Comparing variants of a minibinder against a copper(I)-binding protein

The target is a copper(I)-binding protein from Alphaproteobacteria: MTSRRAFTLALGAALCLAAPLGAQGTATETLEIAGGFARASPKVASAGAGFMTIRSLGPADRLIGFRSPICEGPELHTHVNENGMMRMREVEAIEIPANGEAVLEPGGLHLMFIDLASQLVEGETVEVTLQFEQAGEVTLAIPVKGPGAMQ

The starting binder, our first reference, is: MENVRRVSREAFRRYKGGENITPEEFRREFRKLMAQYPLTEEEKRLLEEDMEYQLDMSFVVPYVR

Backbone model:
């Protein structure tokens, strides 16, 4: 029996690249997730930020957490205005209104990738598994864009 | 690079969110934390970059205003 290790790895990679359903990780029966990205980080940064728009196709829901192989301490955050200074604050959940949307954007609600395992490098992707109270887990890949990216 | 990661993580843990600290106080405290470790000149430069990155994340809109 001949070794198949190299051929198997190559075949697996090709299958992942050919799947138009790869974008299916951005939609479920009740949610549509679009516009995802992370900002590139400095080489030695211990944290990063991710953004996206989450739309309900019907029922209300709550984003209650997430996980990603890129970090050990995933947190949901917002910015609040305190005496004219925008300050970052952790939130327990992000509400998704019925038939509405939650916008995670720079300067507002966002994902915090705390204790990064590796640098967020522009041009690469980050896997994120979102945890919704009603819809359950949704996994997607988001591109890493420049350090000042707004979209 | 073990010490660089330790400084970066400790600073972020202590001061994320900017609660009860100004940007100038944050820079001072960050540098005091750096001084507790043997760091090369390159490691110091990398941490100075990270200090400004953490400050921008915690206190202001993520892009220049």
């Amino acid at each position: 029996m001949t070794s198949r290790r190299a051929f198997t790895l190559a075949l697996g990679a090709a299958l992942c690249l050919a799947a138009p359903l790869g974008a299916q990780g951005t939609a479920t029966e009740t949610l549509e997730i679009a516009g995802g990205f992370a900002r590139a980080s400095p080489k030695v940064a211990s944290a990063g930020a991710g953004f996206m728009t989450i739309r309900s196709l019907g029922p209300a829901d709550r984003l209650i957490g997430f996980r990603s192989p890129i970090c050990e301490g995933p947190e949901l955050h917002t910015h609040v205005n305190e005496n004219g200074m925008m300050r970052m604050r952790e939130v327990e959940a992000i509400e998704i209104p019925a038939n509405g949307e939650a916008v995670l954007e720079p300067g507002g609600l966002h994902l915090m990738f705390i204790d990064l395992a590796s640098q967020l490098v522009e041009g690469e992707t980050v896997e994120v598994t979102l945890q919704f109270e009603q819809a359950g887990e949704v996994t997607l890949a988001i591109p890493v864009k420049g350090p000042g990216a707004m979209q | 690079m073990e010490n660089v990661r330790r400084v970066s993580r400790e600073a972020f843990r202590r001061y994320k969110g900017g609660e009860n600290i100004t940007p100038e106080e944050f820079r001072r405290e960050f540098r005091k934390l750096m001084a507790q470790y043997p760091l090369t000149e390159e490691e110091k430069r990398l941490l100075e970059e990270d200090m400004e990155y953490q400050l921008d994340m915690s206190f202001v809109v993520p892009y220049v205003r």

All structures and outcomes described here come from a predictive model rather than measurement, and real binding may differ.

Problem: Binder Arg9 rests against target Ser46, and binder Lys16 forms a salt bridge with target Glu75. How would R9A with K16H change the interaction?

Solution: It likely wouldn't change predicted binding, so the reference stays. Ala9 only grazes Ser46, His16 hydrogen-bonds to target His77, and backbone bonds to target Arg87 and Arg89 are lost. The new polar contact may offset the losses.

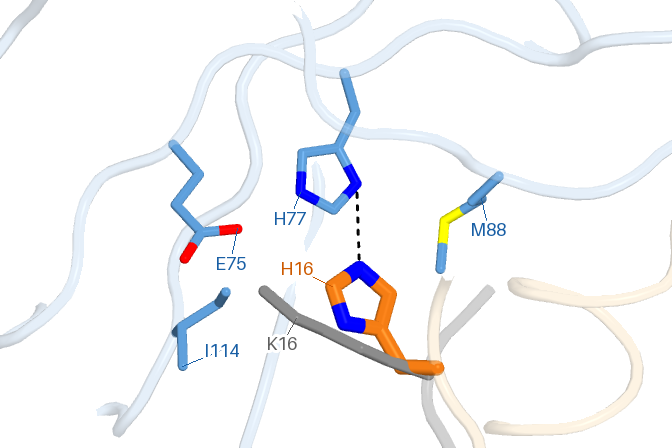
K16H near target Glu75 and His77, with the old side chain gray, the new one orange and target residues blue. Each close-up shows one of several predicted models, with close polar atoms joined by dashes; only those that persist from model to model count as bonds in the text.

Problem: Tyr53, in the binder's third helix, lies against target Ser41, Pro42, Ala45 and Ala47 and hydrogen-bonds to the Ala47 backbone. Is the Y53T variant an improvement over the reference?

Solution: No, it is a predicted step backward, and Tyr53 stays. Threonine keeps only the Pro42 contact. It is probably too short to cover this patch or reach the backbone with its hydroxyl.

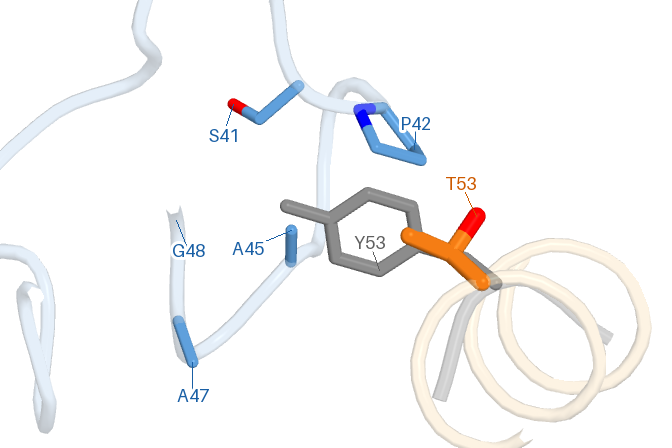
Y53T beside target Ser41, Pro42, Ala45 and Ala47.

Problem: Pro23, in the binder's second helix, contacts target Met85, while Glu49, in the third, contacts target Pro42. Would P23M with E49L count as affinity-maturing?

Solution: No, predicted affinity stays flat, and neither edit is kept. Met23 finds no lasting partner, and Leu49 only brushes Pro42. The binder shifts, gaining hydrogen bonds to target Arg39, losing others to Met88 and Arg89, and changing its partner for His79. These exchanges may roughly cancel.

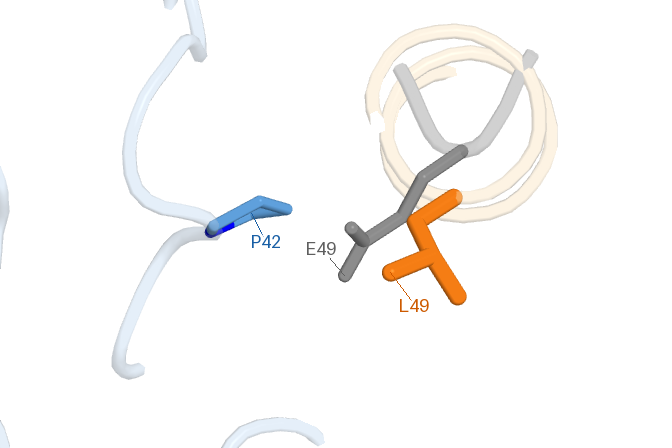
E49L beside target Pro42.

Problem: In a binder loop, Lys16 pairs with target Glu75, and Glu19 skims target Arg87 and Arg89. Is the variant with K16A and E19Q worth pursuing?

Solution: Not for binding, which is modelled as unchanged. Ala16 gives up the salt bridge for a faint contact with target Met88, Gln19 still skims Arg87, and binder Gly17 loses its bond to Arg89. The salt bridge seems dispensable here, perhaps because water competes for both charges.

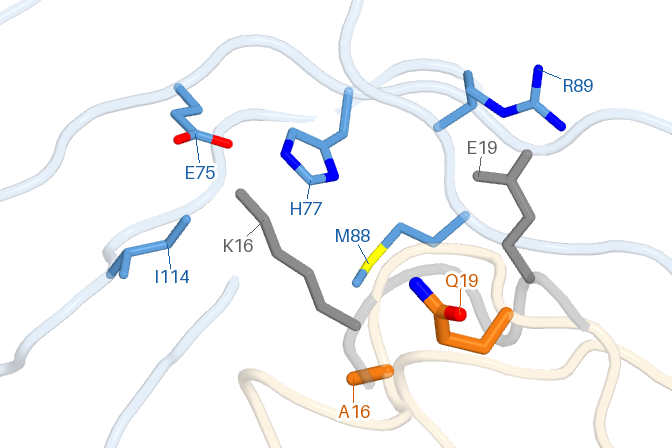
K16A and E19Q with target Glu75, Met88 and Arg89.

Problem: Ser8, in the binder's first helix, hydrogen-bonds to target Ser46 and the backbone of Val44, while binder Tyr63 has no consistent partner. How would S8L with Y63W change the interaction?

Solution: They are expected to weaken it, and both are set aside. Leu8 leans on Val44 and Ser46 without those bonds, and Trp63 stays unengaged. Binder Asp50 and Gln54 pick up bonds to Ser46, but contacts with target Met88 and Arg89 are lost. Removing the serine hydroxyl is the likelier cause, though neither edit is tested alone.

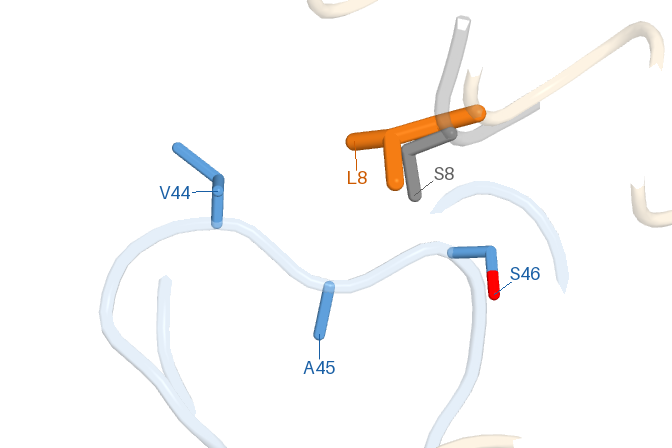
S8L against target Val44, Ala45 and Ser46.

Problem: Ser58, in the binder's third helix, shares a backbone-to-backbone hydrogen bond with Met88 in a target strand. Is the S58I variant an improvement over the reference?

Solution: Yes, it is a predicted improvement and becomes the reference. Ile58 keeps the same bond, while binder Val60 loses its backbone bond to target Met86, so the contacts do not explain the gain. A nonpolar side chain may simply suit the neighbourhood of Met88.

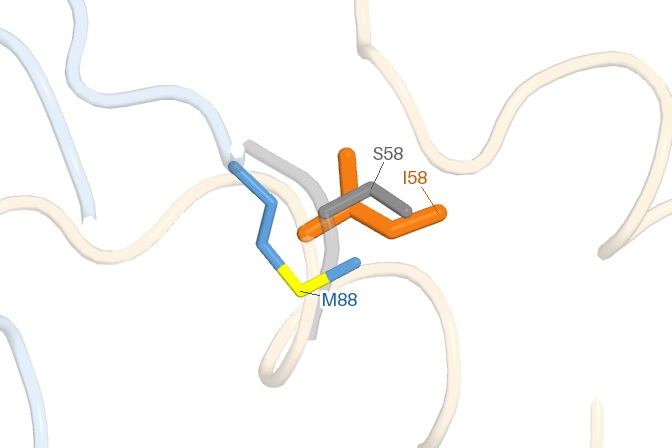
S58I beside target Met88.

Problem: Val60, in the binder's tail, sits against target His79 and Gly107. Would V60G be considered affinity-maturing?

Solution: No, computed affinity holds level, and Val60 stays. Glycine trades the packing for a backbone hydrogen bond to His79, which may compensate for the missing side chain.

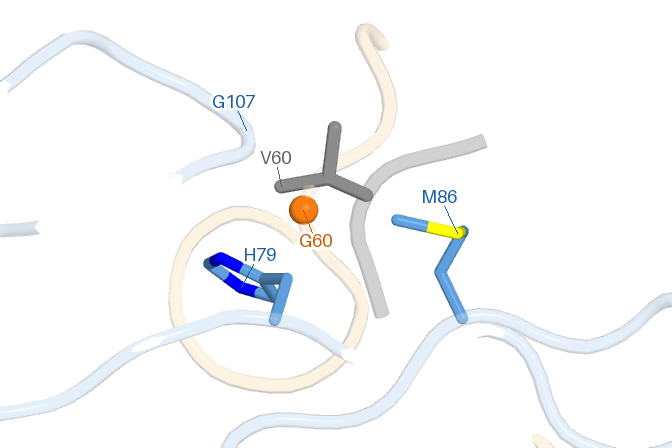
V60G with target His79, Met86 and Gly107.

Problem: Binder Glu49 lies against target Pro42. Is the charge-reversing E49K variant worth pursuing?

Solution: Not for binding, where the prediction is about the same. Lys49 makes only glancing contact with Pro42, suggesting that neither this packing nor the sign of the charge matters much.

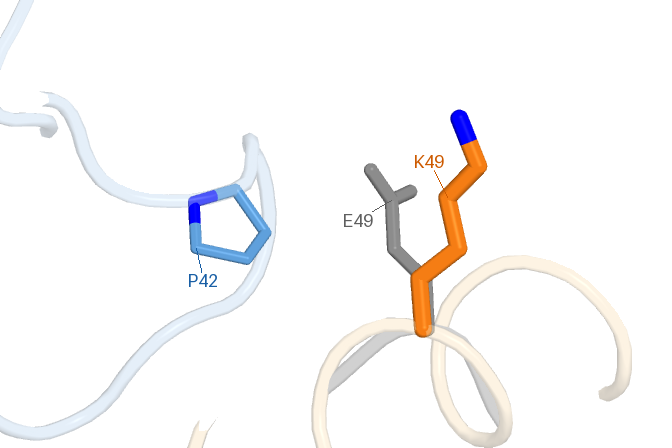
E49K beside target Pro42.

Problem: Pro62, in the binder's tail, has no lasting contact with the target. How would P62F change the interaction?

Solution: The model suggests no real change. Phe62 is equally unengaged, and an aromatic ring presumably adds little without a surface to lie on.

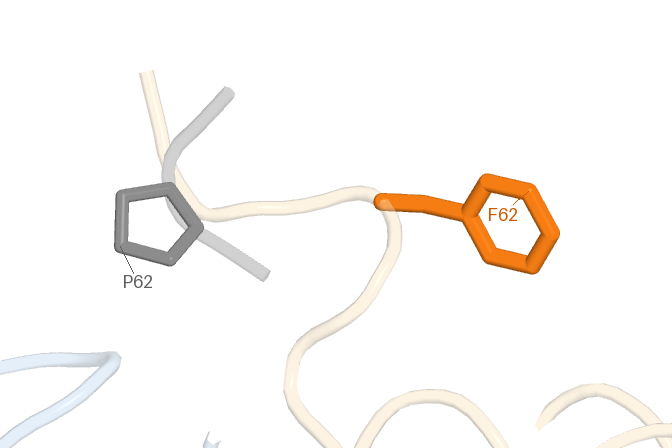
P62F, with the old binder laid onto the new pose and no target residue close enough to draw.

Problem: Binder Ile58 bonds through its backbone to target Met88. Does the I58E variant improve on the reference?

Solution: No, it is a step backward in predicted binding, so Ile58 remains. Glu58 keeps that bond and even adds a backbone bond to target His79, so lost contacts are not the explanation. Placing a charge beside the nonpolar Met88 side chain may be costly.

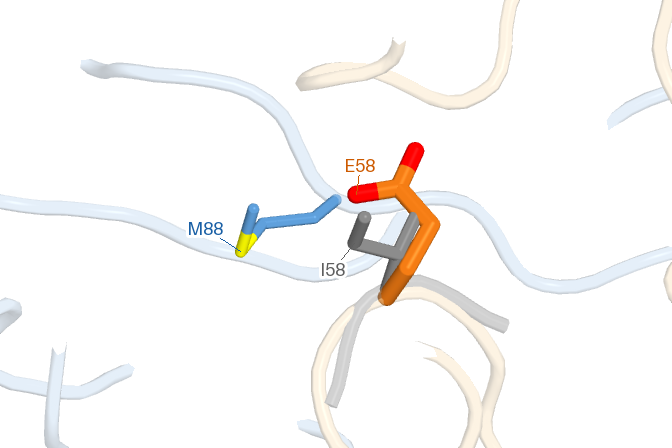
I58E beside target Met88.

Problem: Met57, in the binder's third helix, nestles against target Ala47, Gly48 and Met112, with its backbone bonded to target His79. Would M57F mature affinity?

Solution: No, it erodes predicted affinity and is dropped. Phe57 keeps those contacts and reaches target Ala49, but binder Tyr53 loses its packing against Ala47. The rigid ring may crowd a valuable neighbour.

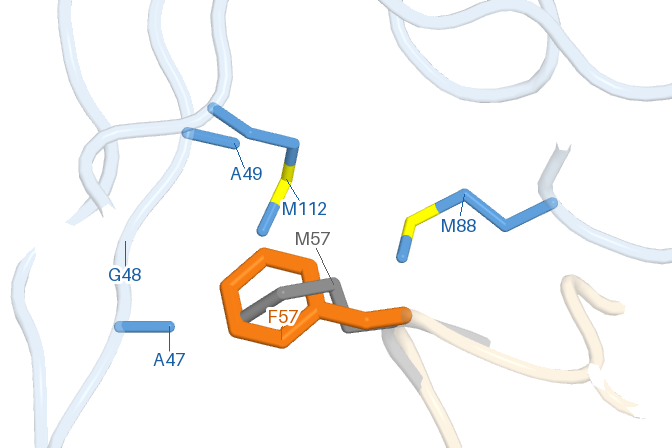
M57F among target Ala47, Gly48, Ala49 and Met112.

Problem: Binder Val60 offers only a short nonpolar side chain to target His79 and Gly107. Is the V60Q variant worth pursuing?

Solution: Yes, it is predicted to bind better and becomes the reference. Gln60 keeps both contacts, adds target Met86, and hydrogen-bonds to His79 and the Gly107 backbone. Its length and amide tip probably supply a combination of packing and bonding that neither valine nor glycine can.

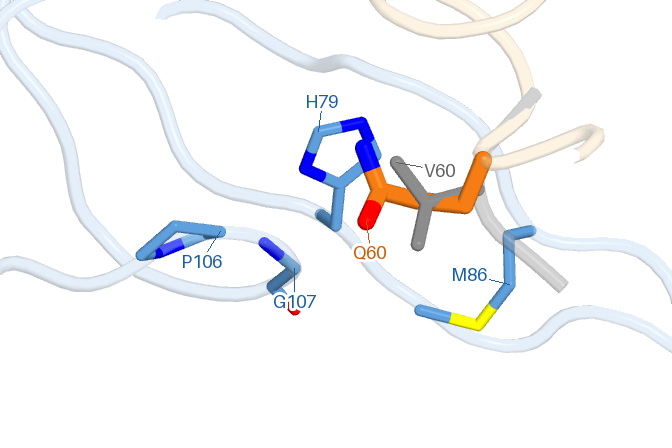
V60Q among target His79, Met86, Pro106 and Gly107.

Problem: The backbone of binder Ile58 now bonds to both target His79 and Met88. How would I58L change the interaction?

Solution: It is expected to make little difference, and Ile58 stays. Leu58 keeps the Met88 bond and settles against that residue, while its His79 bond disappears, as does the contact of binder Phe59 with target Met85. Nonpolar character seems to matter more here than exact branching.

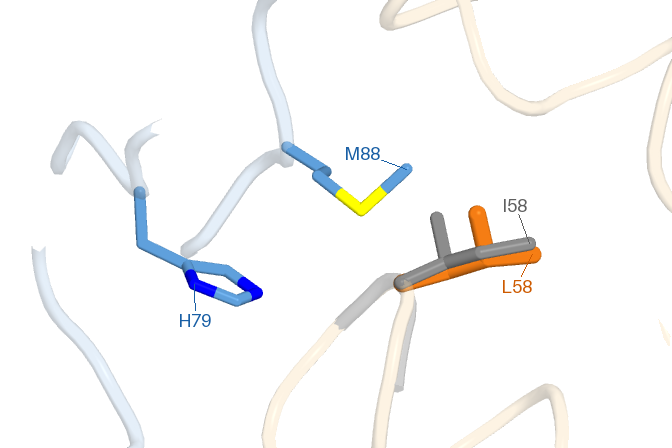
I58L with target His79 and Met88.

Problem: In the current reference, Arg9 of the binder's first helix forms a salt bridge with target Asp115. Is the R9N variant an improvement?

Solution: No, the model places it behind the reference. Asn9 hydrogen-bonds to target Ser46 instead, which apparently does not repay the lost charge pair. Alanine may have been tolerated earlier, alongside K16H, because that reference had no such bridge to lose.

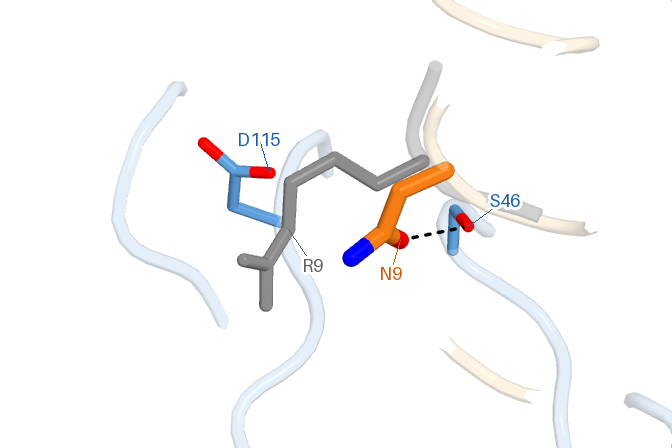
R9N with target Ser46 and Asp115.

Problem: Arg6, also in the binder's first helix, has no regular partner on the target. Would R6K be affinity-maturing?

Solution: No, modelled affinity stays flat, and the edit is not kept. Lys6 preserves the charge and likewise stays out of the interface, so the target probably sees little difference.

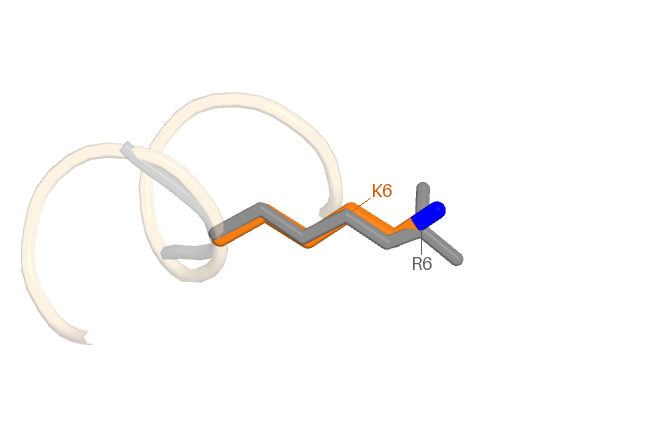
R6K, with no target residue near enough to draw.

Problem: Binder Met1 grazes target Val44, while binder Tyr53 covers target Ser41, Pro42, Ala45 and Ala47 and bonds to the Ala47 backbone. Is the variant with M1W and Y53L worth pursuing?

Solution: No, it is predicted to bind far worse. Trp1 lies against target Lys43 and Val44, but Leu53 retains only Pro42, and binder Ile58 loses its bond to target His79. The resemblance to Y53T points to the missing tyrosine, although Trp1 may contribute to the large drop.

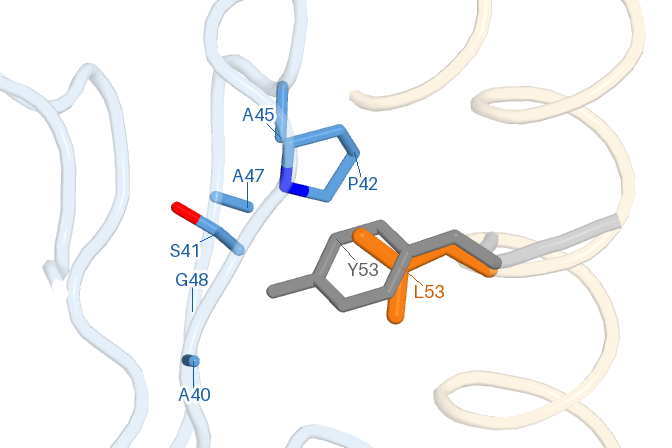
Y53L beside target Ser41, Pro42, Ala45 and Ala47.

Problem: Binder Glu49 contacts target Pro42, and binder Met57 contacts target Ala47, Gly48 and Met112 while bonding to His79. How would E49D with M57L change the interaction?

Solution: They are predicted to strengthen it, and both enter the reference. Asp49 only brushes Pro42, Leu57 keeps just Ala47 and the backbone bond to His79, and binder Tyr63 now meets Pro42. Leucine may fit without the crowding suspected for phenylalanine, or the shorter aspartate may make room for Tyr63. Neither edit can be credited alone.

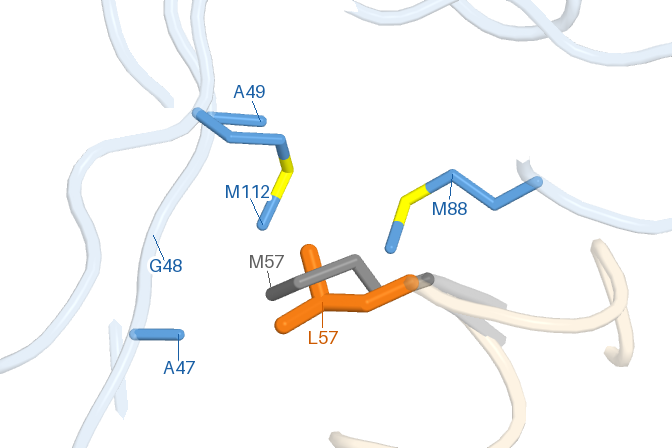
M57L among target Ala47, Gly48, Met88 and Met112.

Problem: Binder Arg6 remains unengaged, and Asn20, in a binder loop, lightly touches target Arg87. Does the variant with R6K and N20G improve on the reference?

Solution: No, it is computed to be on par, and the reference stands. Lys6 finds no partner, Gly20 still skims Arg87, and binder Ile21 loses its backbone bond to Arg87. That bond appears to contribute little.

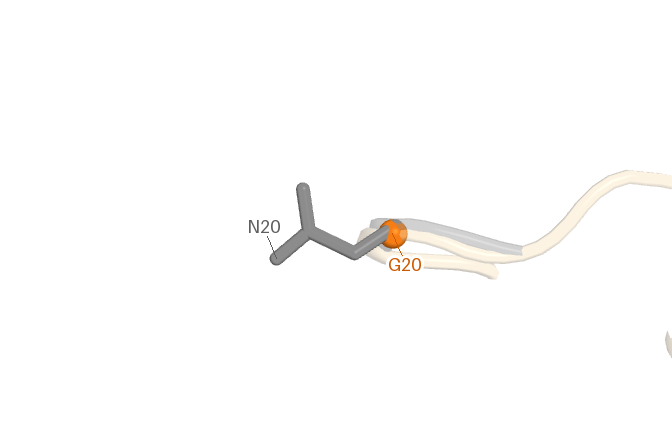
N20G, with no target residue close enough to draw.

The best design overall carries E49D, M57L, S58I and V60Q, and is predicted to bind far better than the start, with a confidently modelled interface. Its sequence is: MENVRRVSREAFRRYKGGENITPEEFRREFRKLMAQYPLTEEEKRLLEDDMEYQLDLIFQVPYVR

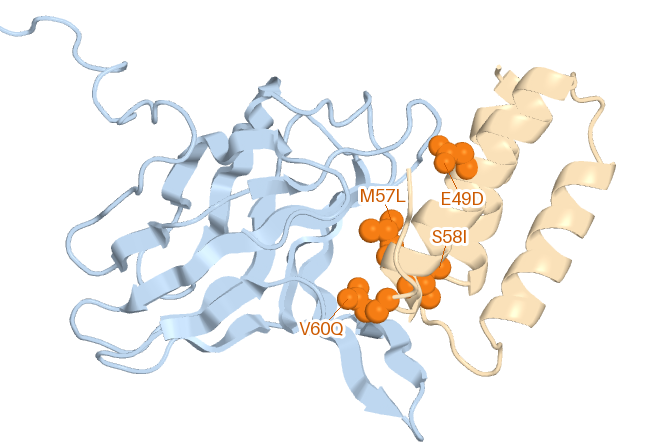
The whole final complex, with the target pale blue, the binder pale orange and the side chains that differ from the start as orange spheres.

What does this target want from a binder? Along the target's stretch from Ser41 to Ala47, the predictions favor tyrosine at binder position 53, where the ring supplies broad packing and the hydroxyl can reach the backbone. They probably also favor a small hydrogen-bonding residue such as serine at position 8. Binder Phe12 covers target Ala47, Met88, Met112 and Ile114, though no variant tests its importance.

Near the target strands bearing His79 and Met88, the predictions favor isoleucine or leucine at binder position 58 and glutamine at 60, which both packs and hydrogen-bonds. Leucine at 57 is favored in company with aspartate at 49. Binder Arg9 is worth keeping once it pairs with target Asp115.

The predictions argue against smaller replacements for binder Tyr53, phenylalanine at 57, a negative charge at 58 and, less certainly, nonpolar bulk at 8. The variants with edits at binder positions 6, 16, 19, 20, 23 and 62 leave expected binding about the same.